The target is a sialidase domain-containing protein from Gammaproteobacteria.

Target sequence: MWESQPGHVHMLMRSTRGVLYRSDSMDYGDSWCEAYSTTVPNNNSGIDLVKAGESLILVCNPVPGNWGERTPLSILVSEDNGRSWSSPIHLETAAGEYSYPAVIAQDGLLHVTYSWNRRSIAYHCLQWL

Starting minibinder sequence: GVSSYPKWRADAELESSDEAIQAKLNRLLRDAFASADSAEAVVATLDGDDDVDVEEVEVEDDNTATVRFSITDGGKRFPFVLRLERIS

Co-folded model of the target and the binder:
């Protein structure tokens, strides 16, 4: 979830329908619009998102389908409150499973963790532009 | 191609496909790695979390430690052993 201005709250949701879904609240999360499709591919894998200044930073597996592969793992950026998203910046592209991402933004840096092939947790610290 | 500083890895036996507990672990480590510049500081950050109970710690140097702990989630306790390694 993120807030674009006071009382305007938004969420992106994983789905089995090939894309992420979105809902918005204009009343501090008391009520939400009917969920609607986005352009971001999704295969019901977990996502995480952080707002950094005016940018949204999304970490996800941008793969359509249902119960699909958890590769690649990528960062997508929106500059328009989630209306459109950048081409993916890939964190992982090899065959494997890269799941359950977590992201925060601090002082021009992104801090990302995720489960790496069920054997470890990987961490990246990245500069964002 | 992503450039990152600093890099860490936490080797772990992840016991199940339990999505909720793995997501919580990744959030805890995200915060710990983001705020710490040594393996000892990572462990101290974990130990400071109300849902985490640190049981055993072996700090080898600034870049490596092994920690045994549990996470409480939804009233259930999930044990972990992590081998922490700073790569860069």
């Amino acid at each position: 979830m993120w807030e674009s201005q006071p009382g305007h709250v938004h969420m992106l949701m994983r789905s089995t329908r090939g894309v992420l879904y979105r809902s918005d609240s204009m009343d501090y999360g008391d009520s939400w619009c009917e969920a609607y499709s986005t352009t971001v591919p999704n295969n019901n894998s977990g996502i995480d998102l952080v707002k950094a200044g005016e940018s949204l930073i999304l970490v996800c597996n941008p793969v359509p389908g249902n119960w699909g592969e958890r590769t690649p793992l990528s960062i997508l950026v929106s500059e328009d409150n989630g209306r459109s998203w950048s081409s993916p910046i890939h964190l992982e592209t090899a065959a494997g499973e890269y799941s359950y991402p977590a992201v925060i933004a601090q002082d021009g840096l992104l801090h990302v963790t995720y489960s790496w092939n069920r054997r470890s947790i990987a961490y990246h610290c990245l500069q964002w532009l | 191609g992503v450039s990152s500083y600093p890099k860490w890895r936490a080797d772990a036996e992840l016991e199940s496909s339990d999505e909720a507990i793995q997501a919580k672990l990744n959030r805890l480590l995200r915060d710990a790695f983001a705020s710490a510049d040594s393996a000892e500081a990572v462990v101290a950050t974990l130990d400071g979390d109300d849902d985490v109970d640190v049981e055993e710690v072996e700090v080898e140097d600034d870049n490596t430690a092994t920690v045994r702990f549990s996470i409480t989630d939804g009233g259930k306790r999930f044990p972990f052993v992590l081998r922490l390694e700073r790569i860069s």

Every structure and binding effect described here is a computational prediction, not a measurement.

## Candidate 1

The starting binder, our first template, receives four mutations: alanine 10 to proline, glutamate 19 to arginine, leucine 29 to phenylalanine and alanine 34 to leucine. The predicted interface is far worse than the template's, and no reliable pose emerges. Proline lacks the amide hydrogen with which Ala10 can pair with target Ile121, and arginine reverses the charge that attracts target Arg14. Both are plausible causes, but neither is tested alone.

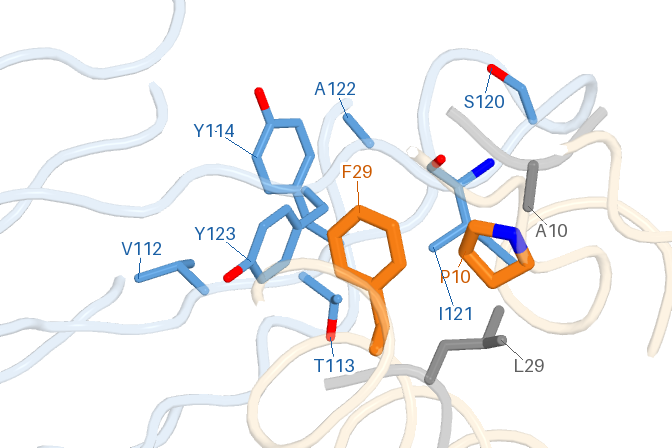
Alanine 10 to proline and leucine 29 to phenylalanine, laid onto the template's pose near target Ile121 and Tyr123, with old side chains gray, new ones orange and target residues blue. Only one of the repeated predictions is pictured each time, with dashes for its possible hydrogen bonds; a bond that most other predictions lack is treated as absent in the text.

## Candidate 2

Mutating tryptophan 8 to phenylalanine, alanine 10 to lysine, asparagine 26 to threonine and phenylalanine 33 to serine is expected to give a far worse binder. It cannot be placed with confidence. In the template, Trp8 and Phe33 rest against target Tyr123 and Asn26 makes hydrogen bonds, so several supports may be disturbed at once.

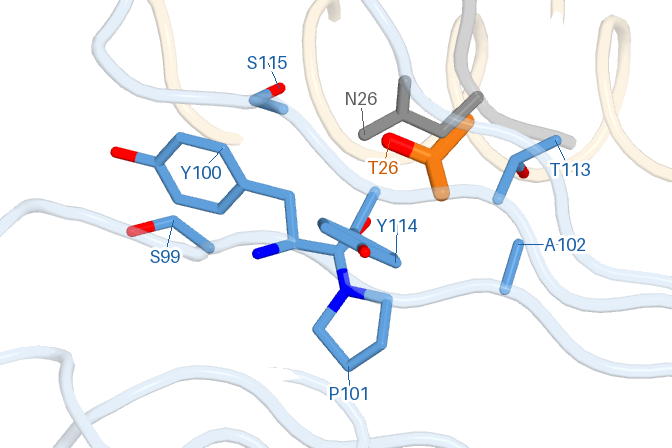
Asparagine 26 to threonine, laid onto the template's pose near target Tyr100, Thr113 and Ser115.

## Candidate 3

As a result of mutating alanine 12 to glutamine, predicted affinity rises. This strand residue keeps its backbone hydrogen bond with target Arg119, and its longer side chain now lies against target Arg119 and Ile121. The added packing apparently outweighs contacts lost by binder Val2, Leu14 and Asn26. This candidate becomes the template.

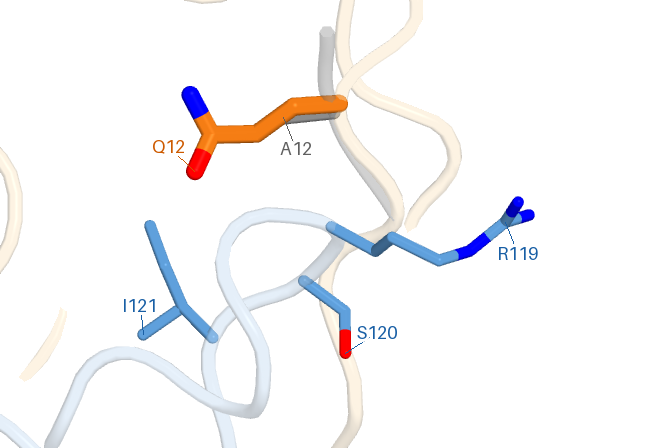
Alanine 12 to glutamine, beside target Arg119, Ser120 and Ile121.

## Candidate 4

If tryptophan 8 is mutated to aspartate, binding is predicted to weaken greatly, and no dependable pose remains. Binder Trp8 both pairs with the backbone of target Tyr123 and packs against that residue. A small, charged side chain that forms strands poorly probably serves neither role well.

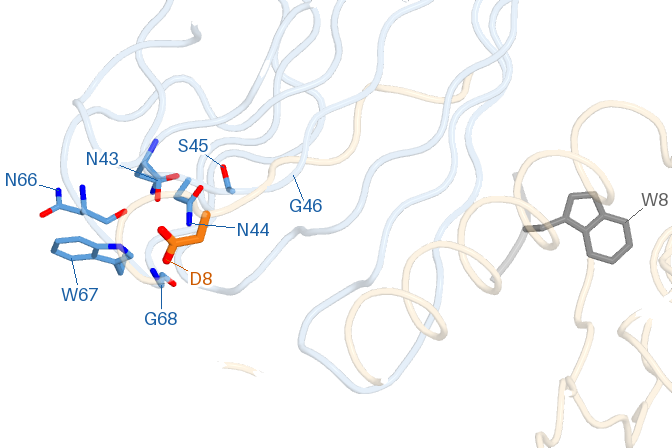
Tryptophan 8 to aspartate, laid onto the template's pose, with target Asn43, Asn44 and Trp67 among the residues drawn.

## Candidate 5

With asparagine 26 mutated to glutamine, the modelled interface is far worse than the template's. From the binder's helix, Asn26 hydrogen-bonds to target Ser115 and the backbone of target Tyr100. Glutamine keeps the first bond but trades the second for packing, and binder Gln22 loses its own bond to target Ser115. The extra methylene seems to carry the amide out of position.

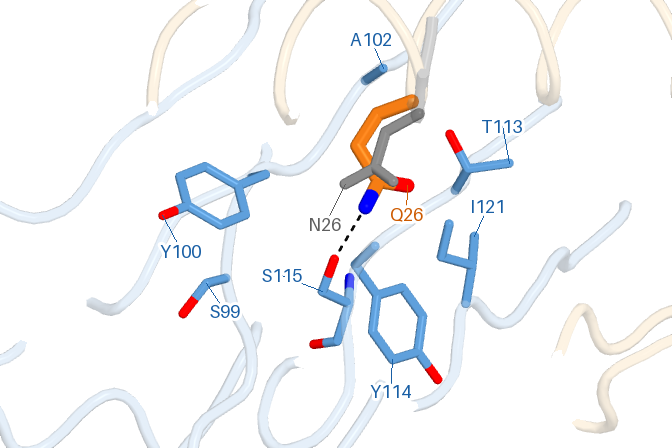
Asparagine 26 to glutamine, among target Tyr100, Tyr114 and Ser115.

## Candidate 6

Asparagine 26 to valine is predicted to make a worse binder. Valine fits against target Tyr100, Thr113, Tyr114 and Ile121, but its side chain cannot form hydrogen bonds. Binder Glu19 also loses its salt bridge, and binder Gln22 its contacts. Nonpolar packing appears a poor substitute for polar bonds here.

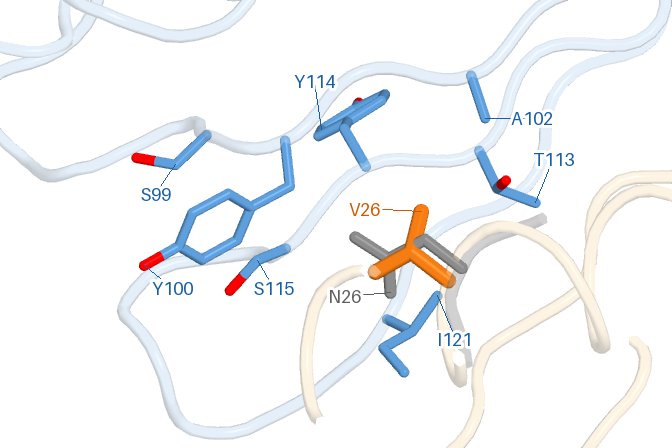
Asparagine 26 to valine, among target Tyr100, Thr113 and Tyr114.

## Candidate 7

Mutating leucine 29 to histidine results in a large loss of predicted affinity. Both helix side chains touch target Ile121, and some packing is gained elsewhere, so the contacts alone do not explain the loss. A polar imidazole may be costly to bury against isoleucine.

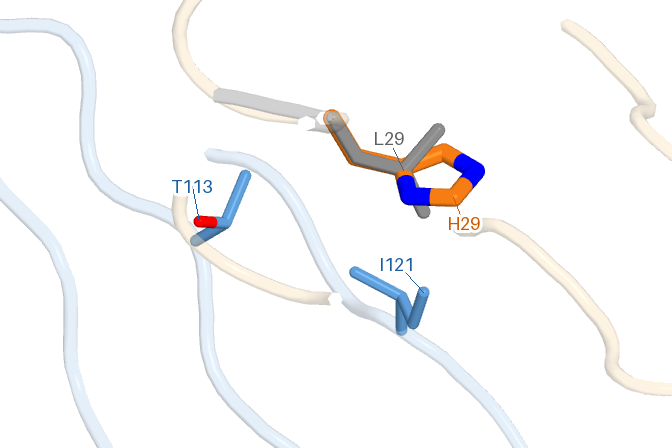
Leucine 29 to histidine, beside target Thr113 and Ile121.

## Candidate 8

If we mutate tyrosine 5 to asparagine, lysine 7 to methionine, arginine 9 to asparagine and glutamine 22 to tyrosine, binding is expected to weaken sharply. The pose becomes uncertain. In the template, the three strand residues touch target Cys125, His124 and Ser120 respectively, while Gln22 bonds to target Ser115. The effects of the four mutations cannot be separated.

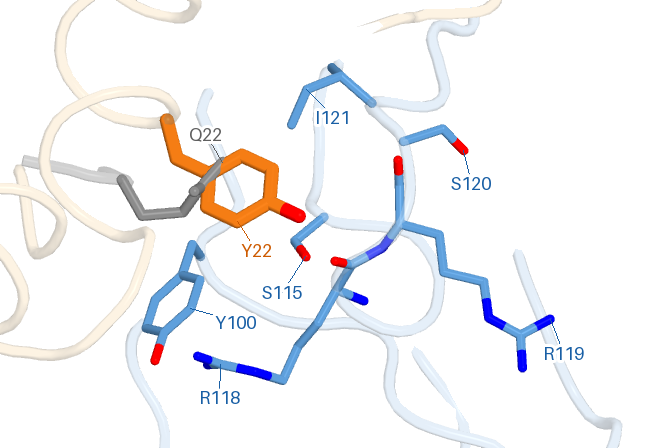
Glutamine 22 to tyrosine, near target Tyr100, Ser115 and Ile121.

## Candidate 9

The computed interface for tyrosine 5 to isoleucine is worse than the template's. On the binder's strand, Tyr5 lies against target Leu109, Cys125 and Gln127 and hydrogen-bonds to the last, whereas isoleucine only grazes target Cys125. New contacts from binder Val2 and Ser4 accompany the change, but bring no net benefit.

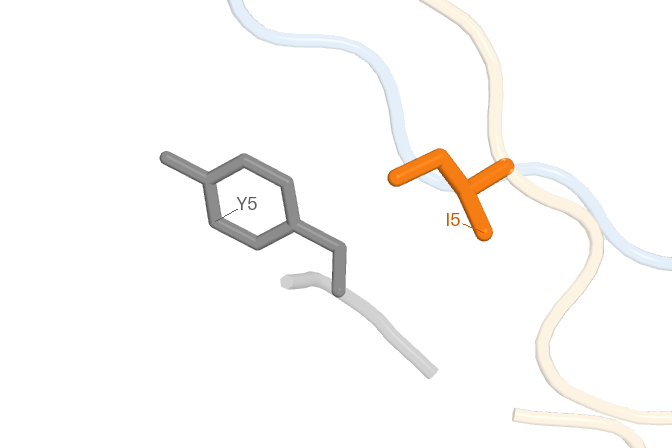
Tyrosine 5 to isoleucine, with the template laid onto the new pose and no target residue near enough to draw.

## Candidate 10

Alanine 34 to valine yields a worse binder in the prediction. Either helix residue contacts target His111, while binder Arg9 loses its packing on target Ser120 and binder Val2 gains some on target Leu126. These changes offer no clear explanation, though β-branched valine generally suits a helix less well than alanine.

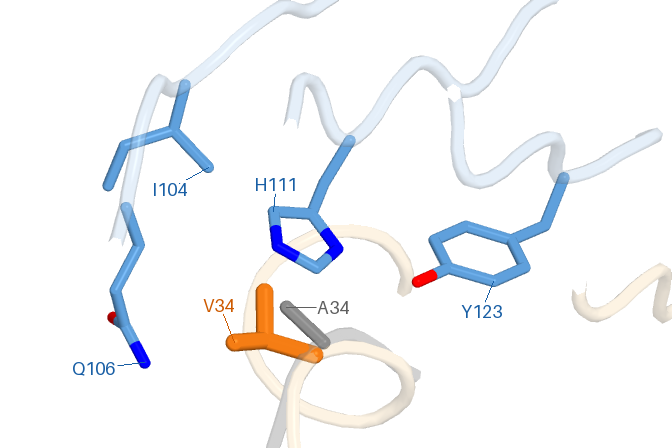
Alanine 34 to valine, near target Ile104, His111 and Tyr123.

## Candidate 11

As a result of mutating tyrosine 5 to valine, the binder gains predicted affinity. Valine gives up the tyrosine's contacts and merely brushes target His124, so the contacts do not account for the gain. Isoleucine gives up much the same contacts with the opposite outcome, and both residues favor strands, so neither lost packing nor strand preference distinguishes them. This candidate, carrying Val5 and Gln12, becomes the template.

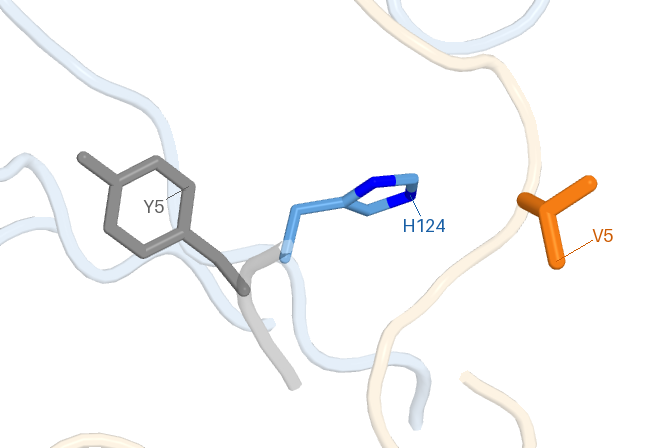
Tyrosine 5 to valine near target His124, with the previous template laid onto the new pose.

## Candidate 12

If asparagine 26 is mutated to leucine, modelled binding weakens greatly. Leucine is similar in shape and packs against target Tyr100, Thr113, Tyr114 and Ile121, but the side-chain hydrogen bonds vanish. Binder Gln12, Glu19 and Gln22 lose contacts too. As with glutamine and valine, the missing bond to the backbone of target Tyr100 is a likely cause.

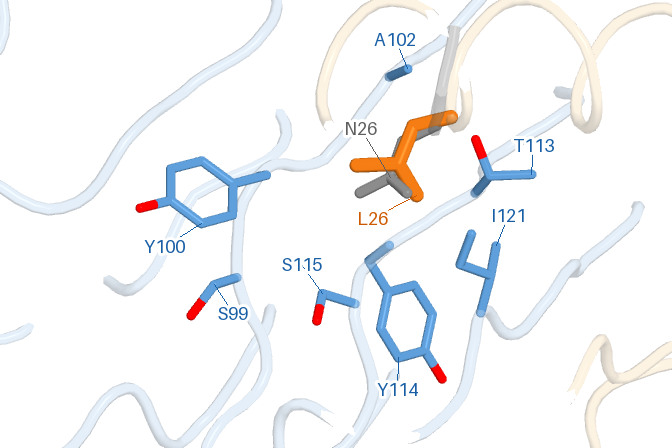
Asparagine 26 to leucine, among target Tyr100, Thr113 and Ser115.

## Candidate 13

For glutamine 22 to histidine, the predicted interface is worse than the template's. This helix position still rests on target Tyr100 but no longer hydrogen-bonds to target Ser115, while binder Ser3, Ala10 and Asn26 gain contacts. The lost bond may contribute, or the rigid ring may simply fit less well than a flexible chain.

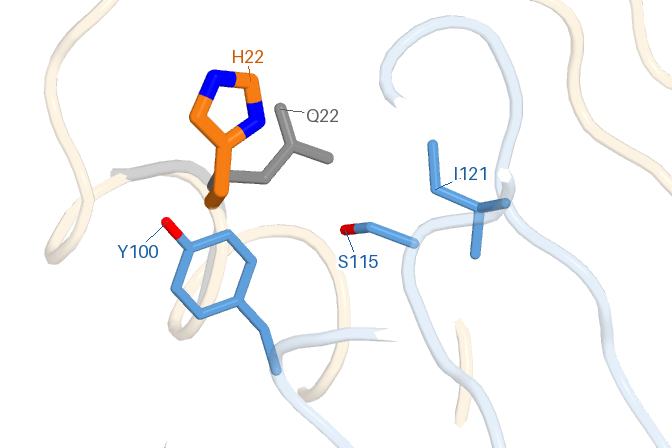
Glutamine 22 to histidine, beside target Tyr100, Ser115 and Ile121.

## Candidate 14

Leucine 25 to glutamate is expected to produce a far worse binder. The helix side chain still meets target Ile121, but now brings a charge to a hydrophobic surface, probably at a high cost in desolvation. Binder Gln22 also loses its bond to target Ser115.

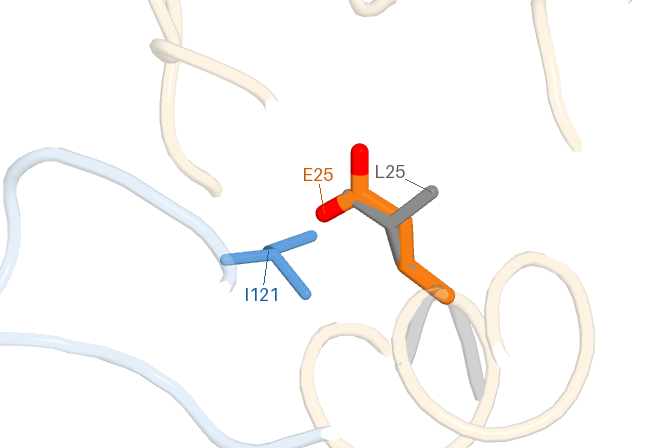
Leucine 25 to glutamate, against target Ile121.

## Candidate 15

On mutation of alanine 10 to tyrosine, predicted affinity falls steeply. The residue keeps its backbone pairing with target Ile121 and adds a bond to target Ser120. The binder's first three residues gain contacts with target Gln127 through Leu129, while its Pro6, Lys7 and Arg9 lose others. The bulky ring may force the strand to sit differently, though the contacts leave the size of the loss unexplained.

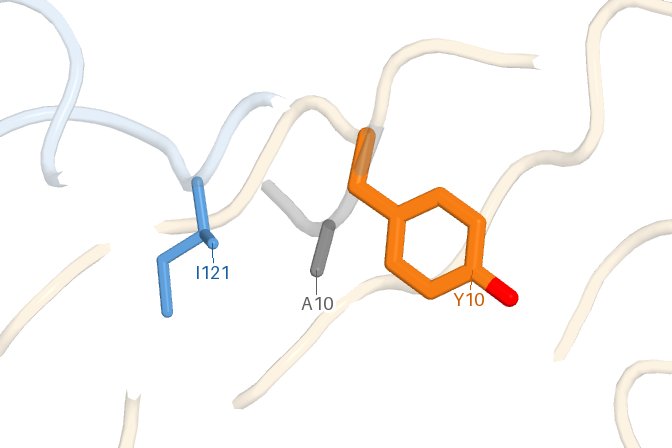
Alanine 10 to tyrosine, beside target Ile121.

## Candidate 16

If valine 2 is mutated to phenylalanine, binding is predicted to weaken greatly. Near the tip of the binder's strand, valine hardly reaches the target, whereas phenylalanine settles among target Ile75, Val77, Ile89, Leu110, Leu126 and Trp128. Backbone pairing grows nearby, but binder Pro6 loses target His124 and binder Lys7 loses target Tyr123. The rearrangement may carry a cost that these richer contacts do not reveal.

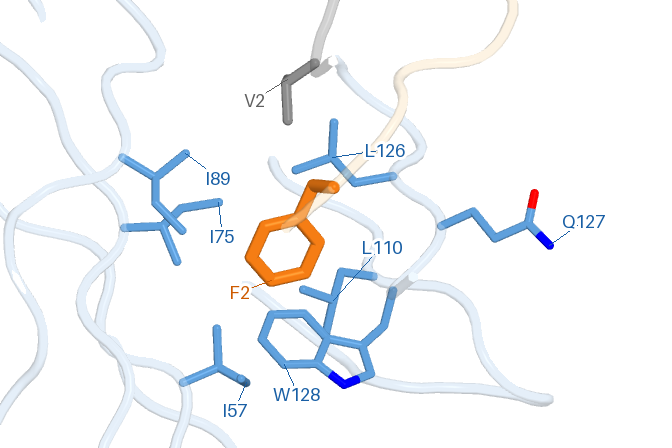
Valine 2 to phenylalanine near target Ile75, Leu126 and Trp128, with the template laid onto the new pose.

## Candidate 17

Here we mutate serine 3 to arginine, proline 6 to arginine, lysine 7 to arginine and glutamine 22 to methionine. The modelled interface is better than the template's. Binder Arg3 pairs with the backbone of target Gln127, where serine has no steady contact. Binder Arg6 replaces proline's packing on target Ala122 and His124 with a backbone bond to target Cys125 and a hydrogen bond to target Tyr123. Binder position 7 moves from target Tyr123 to His124, and binder Gly1 and Val5 join the backbone pairing. On the helix, Met22 keeps the contact with target Tyr100 without glutamine's bond to target Ser115.

Removing proline restores an amide hydrogen and may allow more regular strand pairing, but no single mutation can be credited. All four pass into the template.

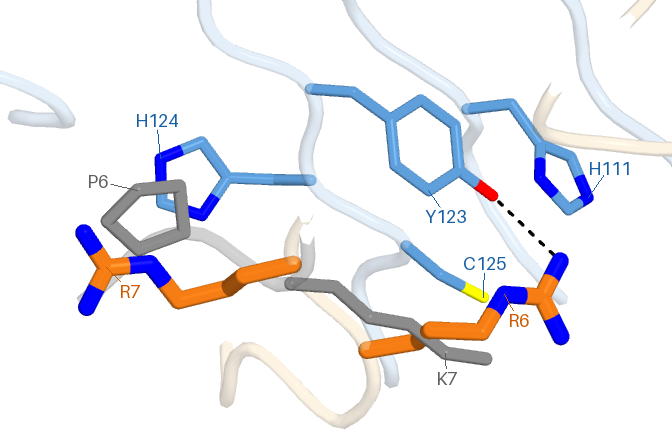
Proline 6 to arginine and lysine 7 to arginine near target Tyr123, His124 and Cys125, with the previous template laid onto the new pose.

## Candidate 18

Together, aspartate 11 to glutamate, glutamate 19 to glutamine, alanine 23 to methionine and phenylalanine 33 to glutamine are predicted to make a far worse binder, with no trustworthy pose. In the template, Asp11 and Ala23 only skim the target, but Glu19 forms a salt bridge with target Arg14 and Phe33 leans on target Tyr123. Losing that charge and that ring may matter most, though neither change is isolated.

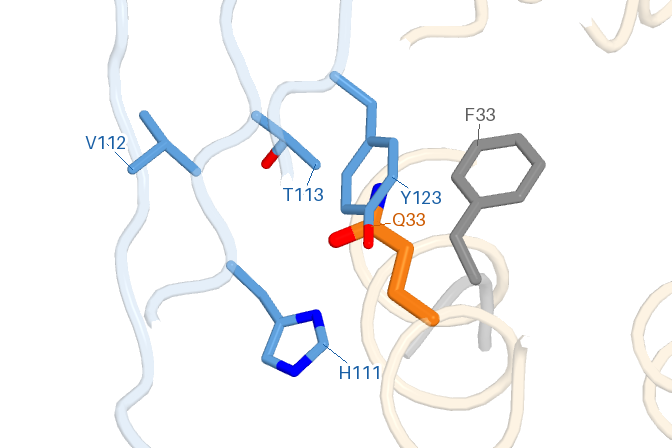
Phenylalanine 33 to glutamine, near target His111, Thr113 and Tyr123.

## Candidate 19

As a result of mutating asparagine 26 to glutamine in the current template, much predicted affinity is lost. Glutamine packs against target Tyr100, Tyr114 and Ile121 but forfeits the hydrogen bonds to the target's Tyr100 backbone and Ser115. Binder Met22 also loses touch with target Tyr100. Again, the longer side chain seems unable to reproduce asparagine's geometry.

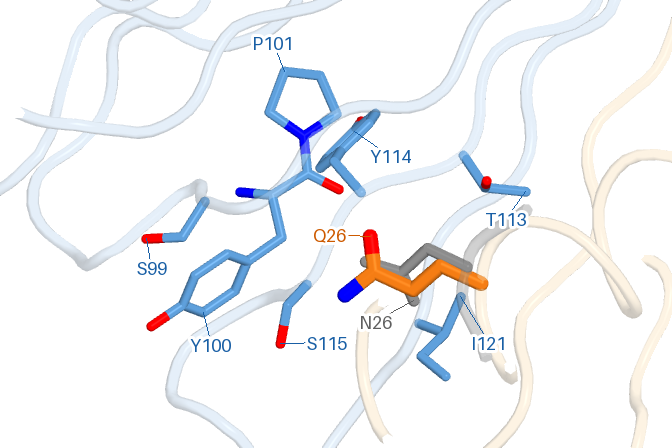
Asparagine 26 to glutamine, among target Tyr100, Tyr114, Ser115 and Ile121.

## The resulting design

Candidate 17 is the best overall and is predicted to bind far better than the starting design. It carries serine 3 to arginine, tyrosine 5 to valine, proline 6 to arginine, lysine 7 to arginine, alanine 12 to glutamine and glutamine 22 to methionine.

Final sequence: GVRSVRRWRADQELESSDEAIMAKLNRLLRDAFASADSAEAVVATLDGDDDVDVEEVEVEDDNTATVRFSITDGGKRFPFVLRLERIS

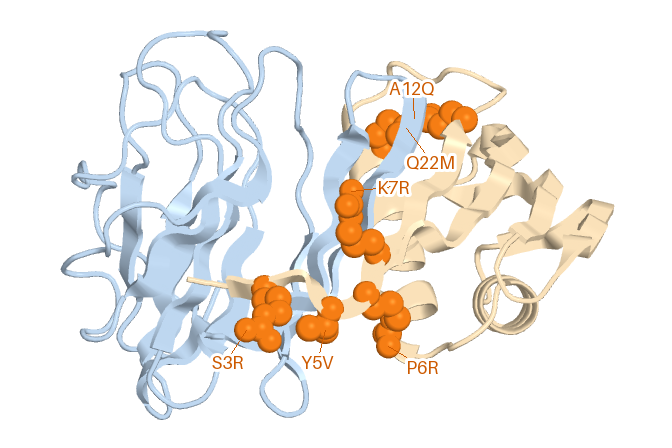
The final complex, with the target pale blue, the binder pale orange and side chains that differ from the start as orange spheres.

The predictions favor a binder that pairs a strand along target Arg119 to Leu129 and lays a helix beside it. On the binder's strand, they favor aromatic Trp8 against target Tyr123, small Ala10, the longer reach of Gln12, and valine at positions 2 and 5. Arginines at 3, 6 and 7 are supported only as a group with Met22. Bulky rings at 2 or 10 and aspartate at 8 are disfavored, the rings even though they add contacts.

On the binder's helix, the clearest preference is for Asn26, whose short amide bonds to target Ser115 and the backbone of target Tyr100; glutamine, valine and leucine all lower predicted affinity. Hydrophobic Leu25 and Leu29 are favored over the charged or polar replacements tried against target Ile121. Position 22 appears to accept a flexible chain beside target Tyr100 more readily than a ring, and position 34 prefers alanine to valine. Binder Glu19 and Arg30 form salt bridges with target Arg14 and Asp48, and binder Phe33 covers target Tyr123. None of these three is mutated alone, but their modelled contacts argue for keeping the two charges and the aromatic ring.